# Side-chain changes in a nanobody designed against a head-tail connector protein

Target, a head-tail connector protein from uncultured Alistipes sp. (possibly one domain of it): MMETPTPAFVTLTQLKRQCNVDYDDDDETLLAMGAAAEDTVIRMTNRPVAELVEAGDGRLPASLAQAVLILAGGFYAKREPDATLADVEWLIRPWQAI

Starting design, a nanobody of 116 residues: QVQLQESGGGLVQPGGSLRLSCAASGDISSLETMGWYRQSPGKQRELVATITHVGLAYHVYSVKGRFTISRENAKNAWYLQMNSLKPEDTGVYYCHAGDDDGRDSWGQGTQVTVSS

Folding the sequences together gives this model.
Amino acid sequence: MMETPTPAFVTLTQLKRQCNVDYDDDDETLLAMGAAAEDTVIRMTNRPVAELVEAGDGRLPASLAQAVLILAGGFYAKREPDATLADVEWLIRPWQAI
Amino acid sequence: QVQLQESGGGLVQPGGSLRLSCAASGDISSLETMGWYRQSPGKQRELVATITHVGLAYHVYSVKGRFTISRENAKNAWYLQMNSLKPEDTGVYYCHAGDDDGRDSWGQGTQVTVSS
């Protein structure tokens, strides 16, 4: 029927560390939110992913990876002030194509 | 800690093919990325291809369409299929593993020589 969306670059361990979660009940939720955040951040660069990976020497560039984690954390913390694209634009901007 | 061992390098004529293999041992549960890098004479080591922890592959522009990285999870191994080899592909090829704490592990390297 369905598979949990999974981010291509950030890991569940990184997501749990970002969100200060130390048990497994929210694993599927964290993966789905991480995948959504990753898709959002990568699409905002308007660059092919292969170019990002080449520039990051085999990884997502560090500022983009951090933007993904911050955005996913905001999705997870529903009752808190929302992490928004404005909160992470400074991490993405250096990678945006004109 | 992860230990890596490459194999499959050699001498090949232009237009030929080689397949590199990397076998990983140790604690592979936290790997974020796996890949292949090369170092040509007089140059810095550079990325060739990488595959993510979910199996998505990315290749640098200079090898796109000629090289293919792949992963075999059951054997803790990844491979680089190199087709249509050019003299410019000559160098030492290193397998690489990076974990989600930012630590890198490298193989000892295998020589690939493309010459007439």

The site on the target combines loop residues Thr6 to Thr11 and Asp57 to Arg59 with helical residues Leu12 to Gln14, Arg17, Val49, Ala50, Val53 and Glu54. Numbering runs sequentially along each chain and follows no antibody scheme. All structures and binding outcomes here come from computer prediction, not from measurement.

In the starting design, the binder's CDR2 lies along the target's N-terminal loop and reaches a nonpolar patch formed by Phe9, Val49, Ala50 and Val53. Acidic residues in CDR1 and CDR3 pair with the target's Arg17 and Arg59, and framework residues meet its Val53, Glu54, Asp57 and Gly58. Each variant is built from and compared with the working design, the best one up to that point.

## 1. Glu32Asp and Asp104Thr

With Glu32Asp in CDR1 and Asp104Thr in CDR3, the variant ranks far worse than the starting design and cannot be placed reliably on the target. Both original residues form salt bridges with the target's Arg59, and Glu32 also rests against its Thr11. Shortening one acid while removing the other may leave the arginine poorly paired.

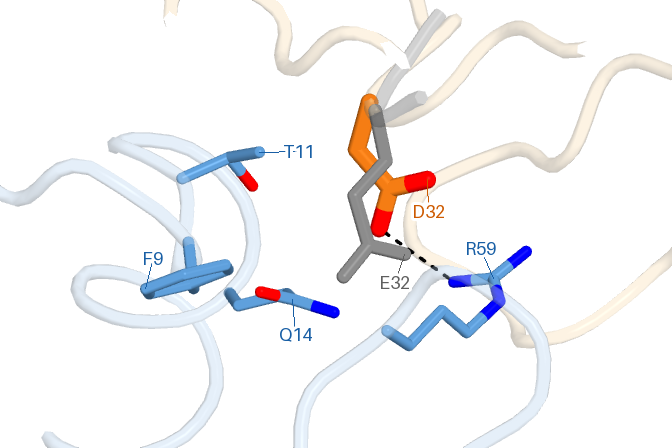
Glu32Asp near target Phe9, Thr11, Gln14 and Arg59, with the old side chain gray, the new one orange and target residues blue. The close-ups each come from a single predicted structure, whose polar contacts are dashed; some don't hold up in repeat predictions, and the text doesn't count them.

## 2. Val54Phe and Asp100Glu

Val54Phe in CDR2 and Asp100Glu in CDR3 are together predicted to diminish binding sharply, and the binding mode becomes uncertain. Val54 sits against the target's Thr6 and Ala8, while Asp100 touches its Thr13 and hydrogen bonds with Thr11 and Gln14. Both replacements are larger, so crowding at either position is plausible.

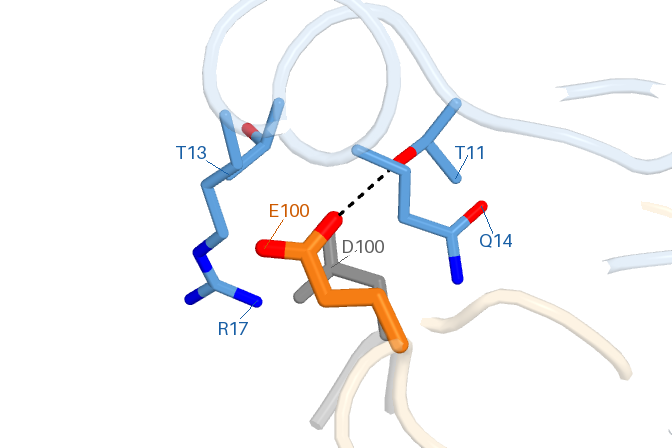
Asp100Glu beside target Thr11, Thr13, Gln14 and Arg17.

## 3. Gly102Leu

Gly102Leu in CDR3 leaves the ranking about the same, and the starting design is kept. Glycine only grazes the target's Arg59, whereas leucine lies against it. An arginine's aliphatic stem can accommodate a nonpolar neighbor, but here the added contact brings no clear benefit.

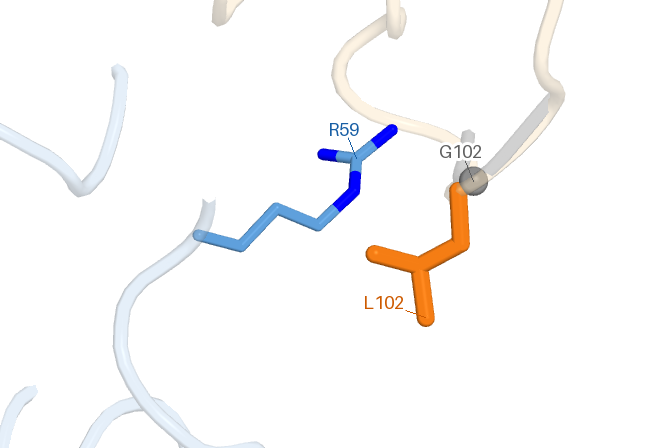
Gly102Leu next to target Arg59.

## 4. Thr52Val and Gly102Leu

Combining Thr52Val in CDR2 with Gly102Leu ranks better, and this variant becomes the working design. Valine replaces threonine's hydroxyl with a methyl group, giving up a hydrogen bond to the backbone of target Ala8 but staying against Phe9. Leu102 touches the target's Gln14 as well as Arg59.

Elsewhere, binder Tyr61 gains a backbone hydrogen bond to target Glu54, and Asp100 gains bonds to target Thr11 and Thr13. The binder's Glu32 loses its salt bridge, and its Thr33 loses contacts with target Gly58 and Arg59. Since leucine alone made no clear difference, the gain probably depends on valine, perhaps suited to the nonpolar Phe9 ring, alone or in concert with leucine.

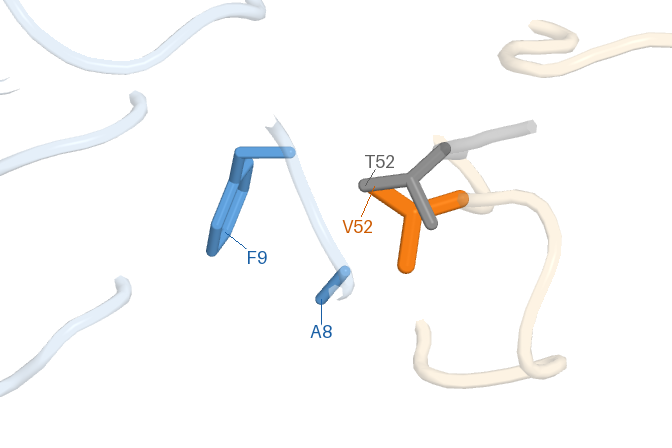
Thr52Val beside target Ala8 and Phe9.

## 5. His59Tyr and Leu102Phe

The variant carrying His59Tyr in CDR2 and Leu102Phe scores below the working design. Histidine lightly brushes the target's Ala50, and tyrosine finds no lasting partner. Phenylalanine only skims the target's Gln14 and Arg59, suggesting that a flat ring fits there less well than leucine. The binder's Glu32 salt bridge returns, among other gains, but the backbone hydrogen bonds from Tyr61 to target Glu54 and Asp100 to target Thr11 disappear.

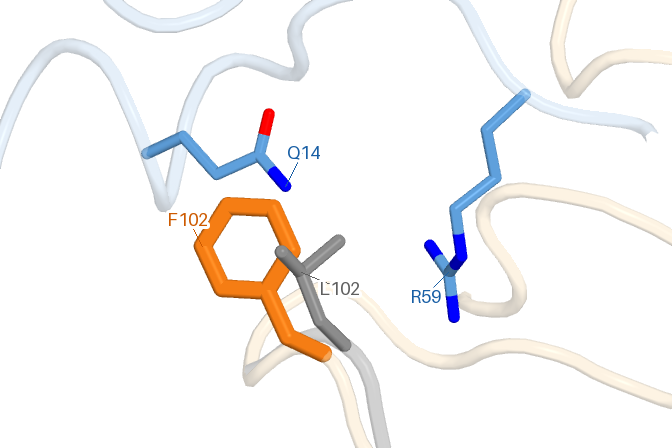
Leu102Phe near target Gln14 and Arg59, with the old binder laid onto the new pose.

## 6. Thr33Asn and Tyr58Phe

Thr33Asn in CDR1 and Tyr58Phe in CDR2 are predicted to boost binding, and both are carried forward. Position 33 stays marginal, trading a faint contact with target Gly58 for one with Arg59. Phe58 meets the same target residues as tyrosine: Phe9, Val49, Ala50 and Val53. Removing a hydroxyl could make this nonpolar patch easier to bury, but the contacts do not show which change is responsible.

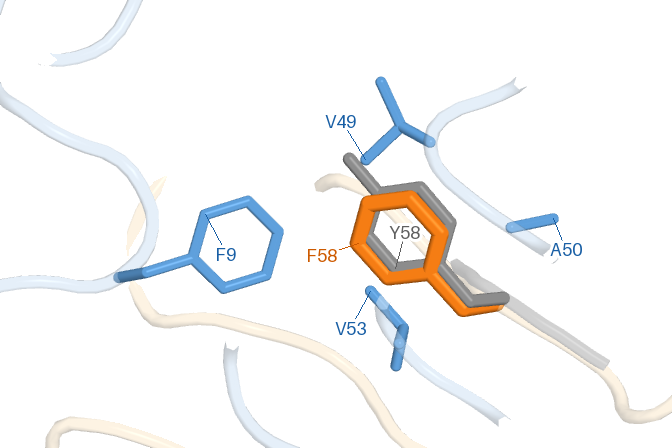
Tyr58Phe against target Phe9, Val49, Ala50 and Val53.

## 7. Phe58Tyr and Leu102Gly

Reverting two positions with Phe58Tyr and Leu102Gly ranks worse. Tyrosine covers the same nonpolar patch. Glycine makes a backbone hydrogen bond to the target's Arg59 but has no side chain to lay against Gln14 and Arg59. The restored hydroxyl, the lost packing or both could account for the drop.

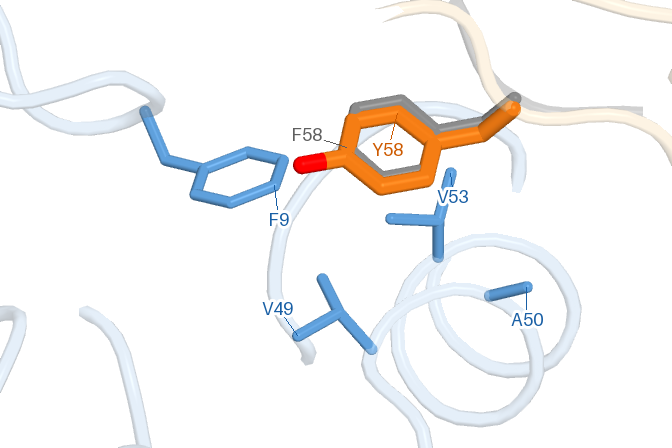
Phe58Tyr with target Phe9, Val49, Ala50 and Val53.

## 8. Asp100Glu and Leu102Gly

Asp100Glu paired with Leu102Gly scores below the working design. Aspartate bonds through its backbone to the target's Thr11, whereas the longer glutamate hydrogen bonds with Thr11, Thr13 and, through its backbone, Gln14. Glycine hardly reaches target Arg59. The binder's Glu32 regains its salt bridge but leaves target Thr11, and framework Leu47 loses target Val53 and Asp57. The added polar contacts apparently do not compensate for the lost packing.

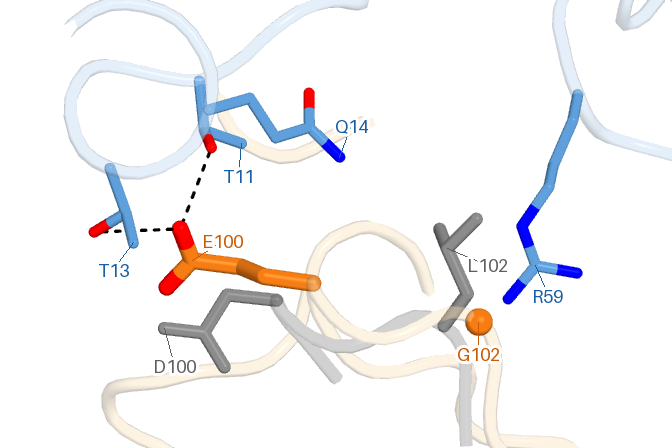
Asp100Glu and Leu102Gly near target Thr11, Thr13, Gln14 and Arg59, with the old binder laid onto the new pose.

## 9. Val52Thr and Phe58Tyr

Val52Thr and Phe58Tyr together are predicted to diminish binding. Both restore a hydroxyl while keeping the same target neighbors, and threonine recovers its hydrogen bond to the backbone of target Ala8. The binder's Glu32 again pairs with target Arg59, but Leu47 loses target Asp57, Asp100 loses its backbone bond to target Thr11, and Leu102 leaves target Gln14. The result is consistent with a preference for nonpolar side chains around the target's Phe9.

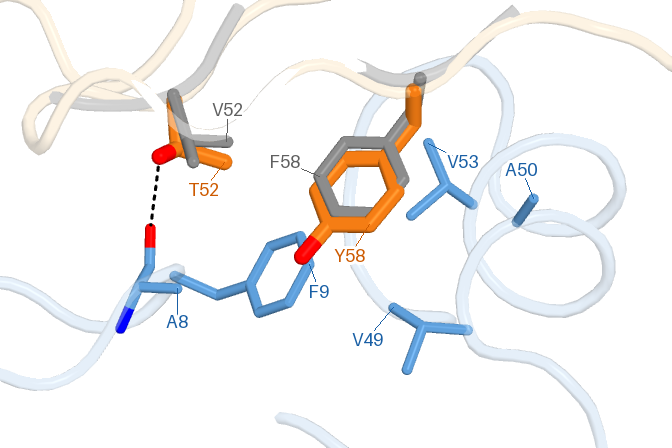
Phe58Tyr and Val52Thr among target Ala8, Phe9, Val49, Ala50 and Val53.

## 10. Thr50Met and Asp100Phe

With Thr50Met in CDR2 and Asp100Phe, the variant ranks far worse, and no dependable complex emerges. Thr50 lies just within reach of the target's Val53 and Gly58, and Asp100 bonds through its backbone to target Thr11. Methionine may need more room than is available, or the phenyl ring may disturb CDR3 at a polar surface.

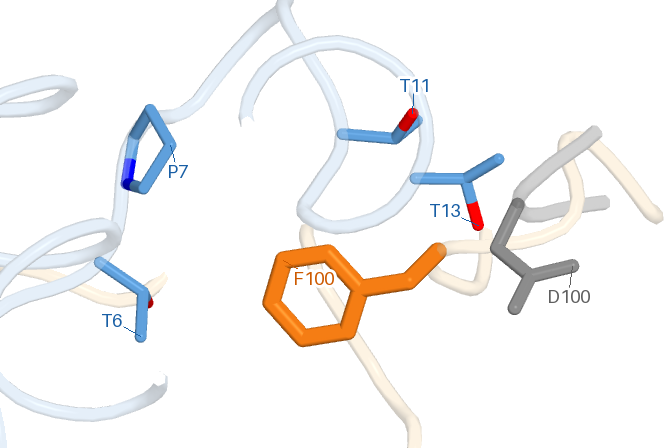
Asp100Phe with target Thr6, Pro7, Thr11 and Thr13.

## 11. Val54Asp and Asp101Tyr

Val54Asp and the CDR3 change Asp101Tyr score far below the working design, leaving the binder's placement unresolved. The first puts a charge where valine rests against the target's Thr6 and Ala8. The second removes the acid that forms a salt bridge with target Arg17. Either could be costly.

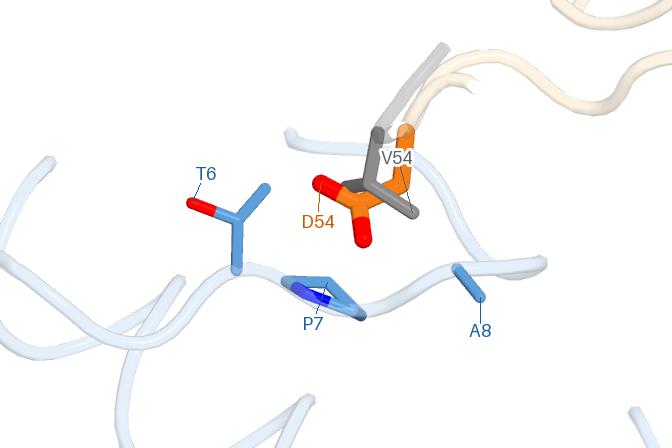
Val54Asp near target Thr6, Pro7 and Ala8.

## 12. Val52Ile and Val54Asp

Val52Ile with Val54Asp is predicted to diminish binding greatly, again without a trustworthy pose. Isoleucine adds bulk where valine meets the target's Ala8 and Phe9. Asp54 is shared with the previous variant, which casts suspicion on a carboxylate beside target Thr6 and Ala8, although it is never tested alone.

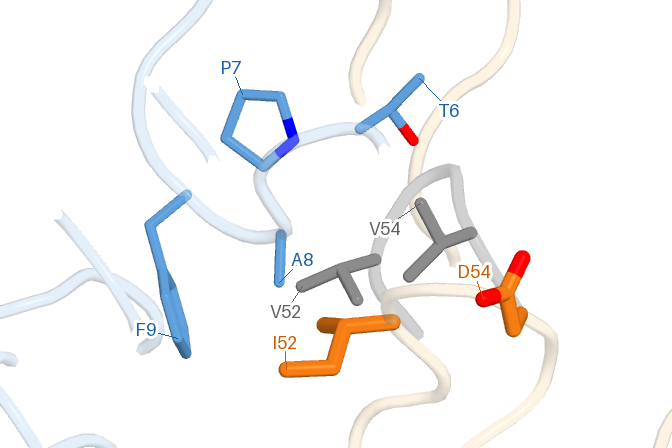
Val52Ile and Val54Asp along target Thr6, Pro7, Ala8 and Phe9.

## 13. Val54Ile and Phe58Leu

The pair Val54Ile and Phe58Leu ranks far worse. Isoleucine keeps valine's contacts with the target's Thr6 and Ala8. Leucine retains target Phe9 and Val53 but no longer reaches Val49 and Ala50. Binder Leu102 gains a backbone bond to target Arg59, while Leu47 and Tyr61 lose their links to target Asp57 and Glu54, respectively. Incomplete coverage of the nonpolar patch is a likely cause, though a cost from isoleucine cannot be excluded.

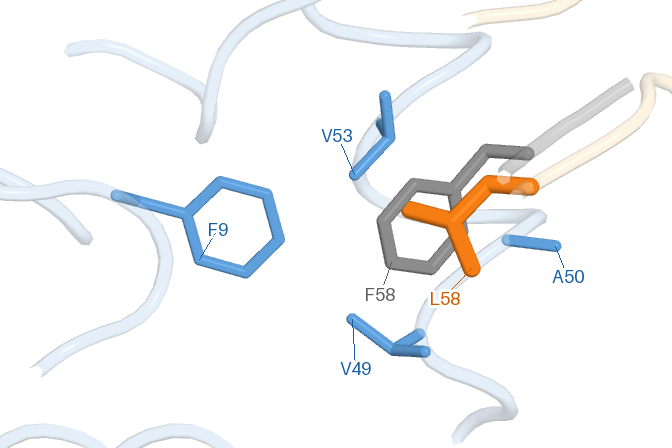
Phe58Leu facing target Phe9, Val49, Ala50 and Val53.

## 14. Asp101Thr and Leu102Arg

Asp101Thr and Leu102Arg yield a variant that scores below the working design. Neutral threonine loses the salt bridge and scarcely meets the target's Arg17. Arginine touches target Arg59 and Ala62 and hydrogen bonds to the backbone of Leu60, but brings its positive charge close to that of Arg59. Contacts elsewhere shift in both directions. Both changes make CDR3 less negative, which probably suits this arginine-bearing surface poorly.

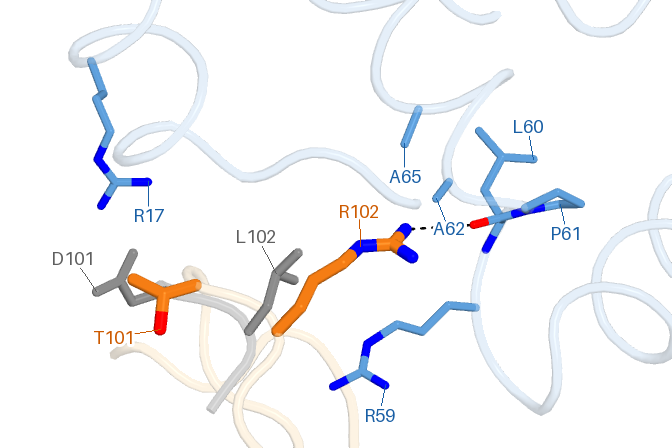
Leu102Arg and Asp101Thr near target Arg17, Arg59, Leu60, Pro61, Ala62 and Ala65, with the old binder laid onto the new pose.

## 15. Glu32Trp

Glu32Trp on its own is predicted to boost binding and joins the working design. By this stage glutamate has no salt bridge and simply rests against the target's Thr11. Tryptophan spreads across target Thr6, Val10 and Thr11 and hydrogen bonds to the backbone of Phe9. Binder Leu102 also gains a backbone bond to target Arg59. The indole appears to suit this loop by offering both a broad nonpolar face and a hydrogen bond donor.

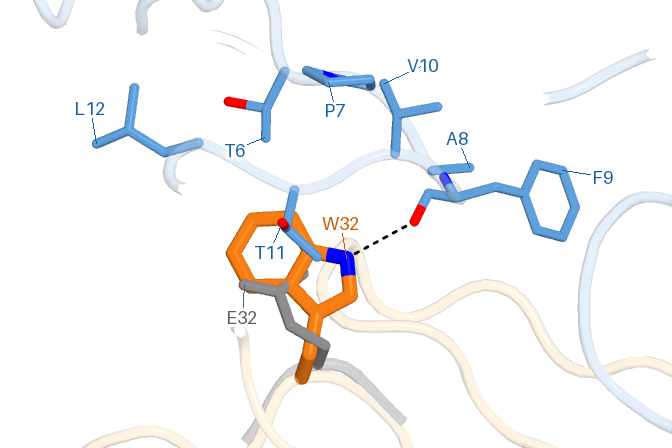
Glu32Trp along the target stretch from Thr6 to Leu12.

## 16. Phe58His and Leu102Ile

Phe58His together with Leu102Ile scores far below the working design, and the binder's position is uncertain. Histidine puts a smaller, polar ring where phenylalanine covers the target's nonpolar patch. Isoleucine branches closer to the backbone than leucine, which could disturb the packing against target Gln14 and Arg59 and the backbone bond to Arg59. Their effects cannot be separated.

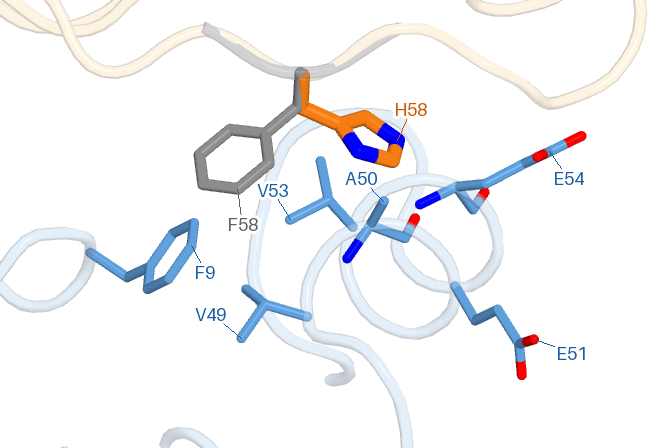
Phe58His near target Phe9, Val49, Ala50, Glu51, Val53 and Glu54, with the variant laid onto the earlier design's pose.

## 17. Asp100Ile

The single change Asp100Ile ranks worse and is not kept. Isoleucine preserves the backbone hydrogen bond to the target's Thr11 and adds packing against it, while framework Tyr37 gains contact with target Asp57. These contacts do not explain the decline. Aspartate may better suit the polar surroundings or the shape of CDR3.

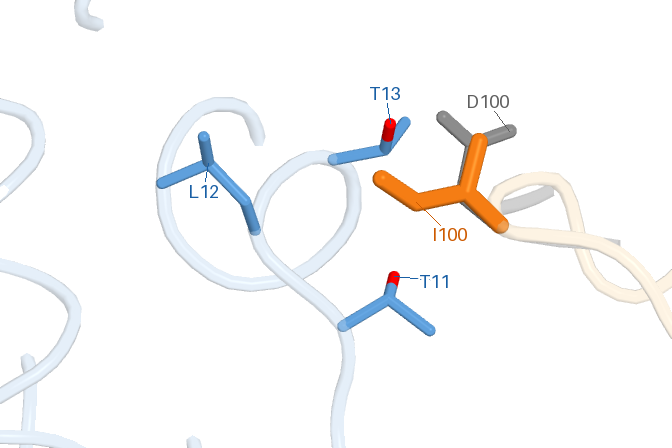
Asp100Ile beside target Thr11, Leu12 and Thr13.

## The final design and what the target favors

The best design is variant 15, which carries Glu32Trp, Thr33Asn, Thr52Val, Tyr58Phe and Gly102Leu. It ranks far better than the starting design, and its interface is predicted with confidence.

Final sequence: QVQLQESGGGLVQPGGSLRLSCAASGDISSLWNMGWYRQSPGKQRELVATIVHVGLAFHVYSVKGRFTISRENAKNAWYLQMNSLKPEDTGVYYCHAGDDDLRDSWGQGTQVTVSS

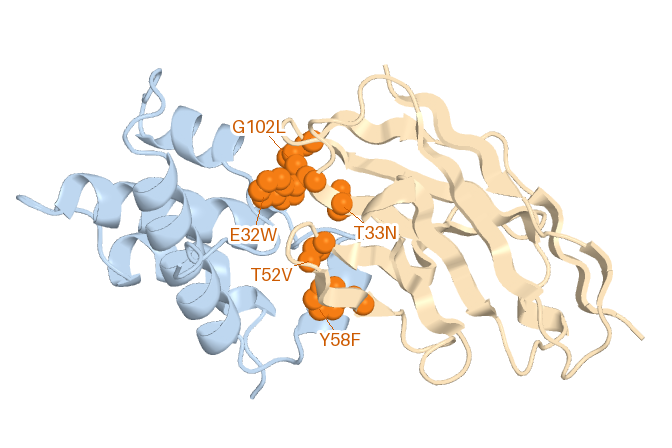
The whole final complex, with the target pale blue, the binder pale orange and side chains that differ from the start as orange spheres.

The predictions favor nonpolar coverage of the target's N-terminal loop and the adjoining patch. Tryptophan at binder position 32 has the clearest support, since it improves the ranking alone. Compact valines at 52 and 54 sit along target Thr6, Ala8 and Phe9, and phenylalanine at 58 spans target Phe9, Val49, Ala50 and Val53. Framework Tyr37, Leu47, Val60 and Tyr61, never varied, hold the target stretch from Val53 to Gly58.

In CDR3, the predictions favor aspartate at 100 beside target Thr11, acids at 101 and 104 to pair with target Arg17 and Arg59, and leucine at 102 against target Gln14 and Arg59. They argue against bulky nonpolar residues at 100 and, more tentatively because the changes came in pairs, against enlarging or charging position 54, placing smaller or more polar residues at 58, or bringing a positive charge near target Arg59. Extra hydrogen bonds or contacts do not by themselves signal stronger predicted binding.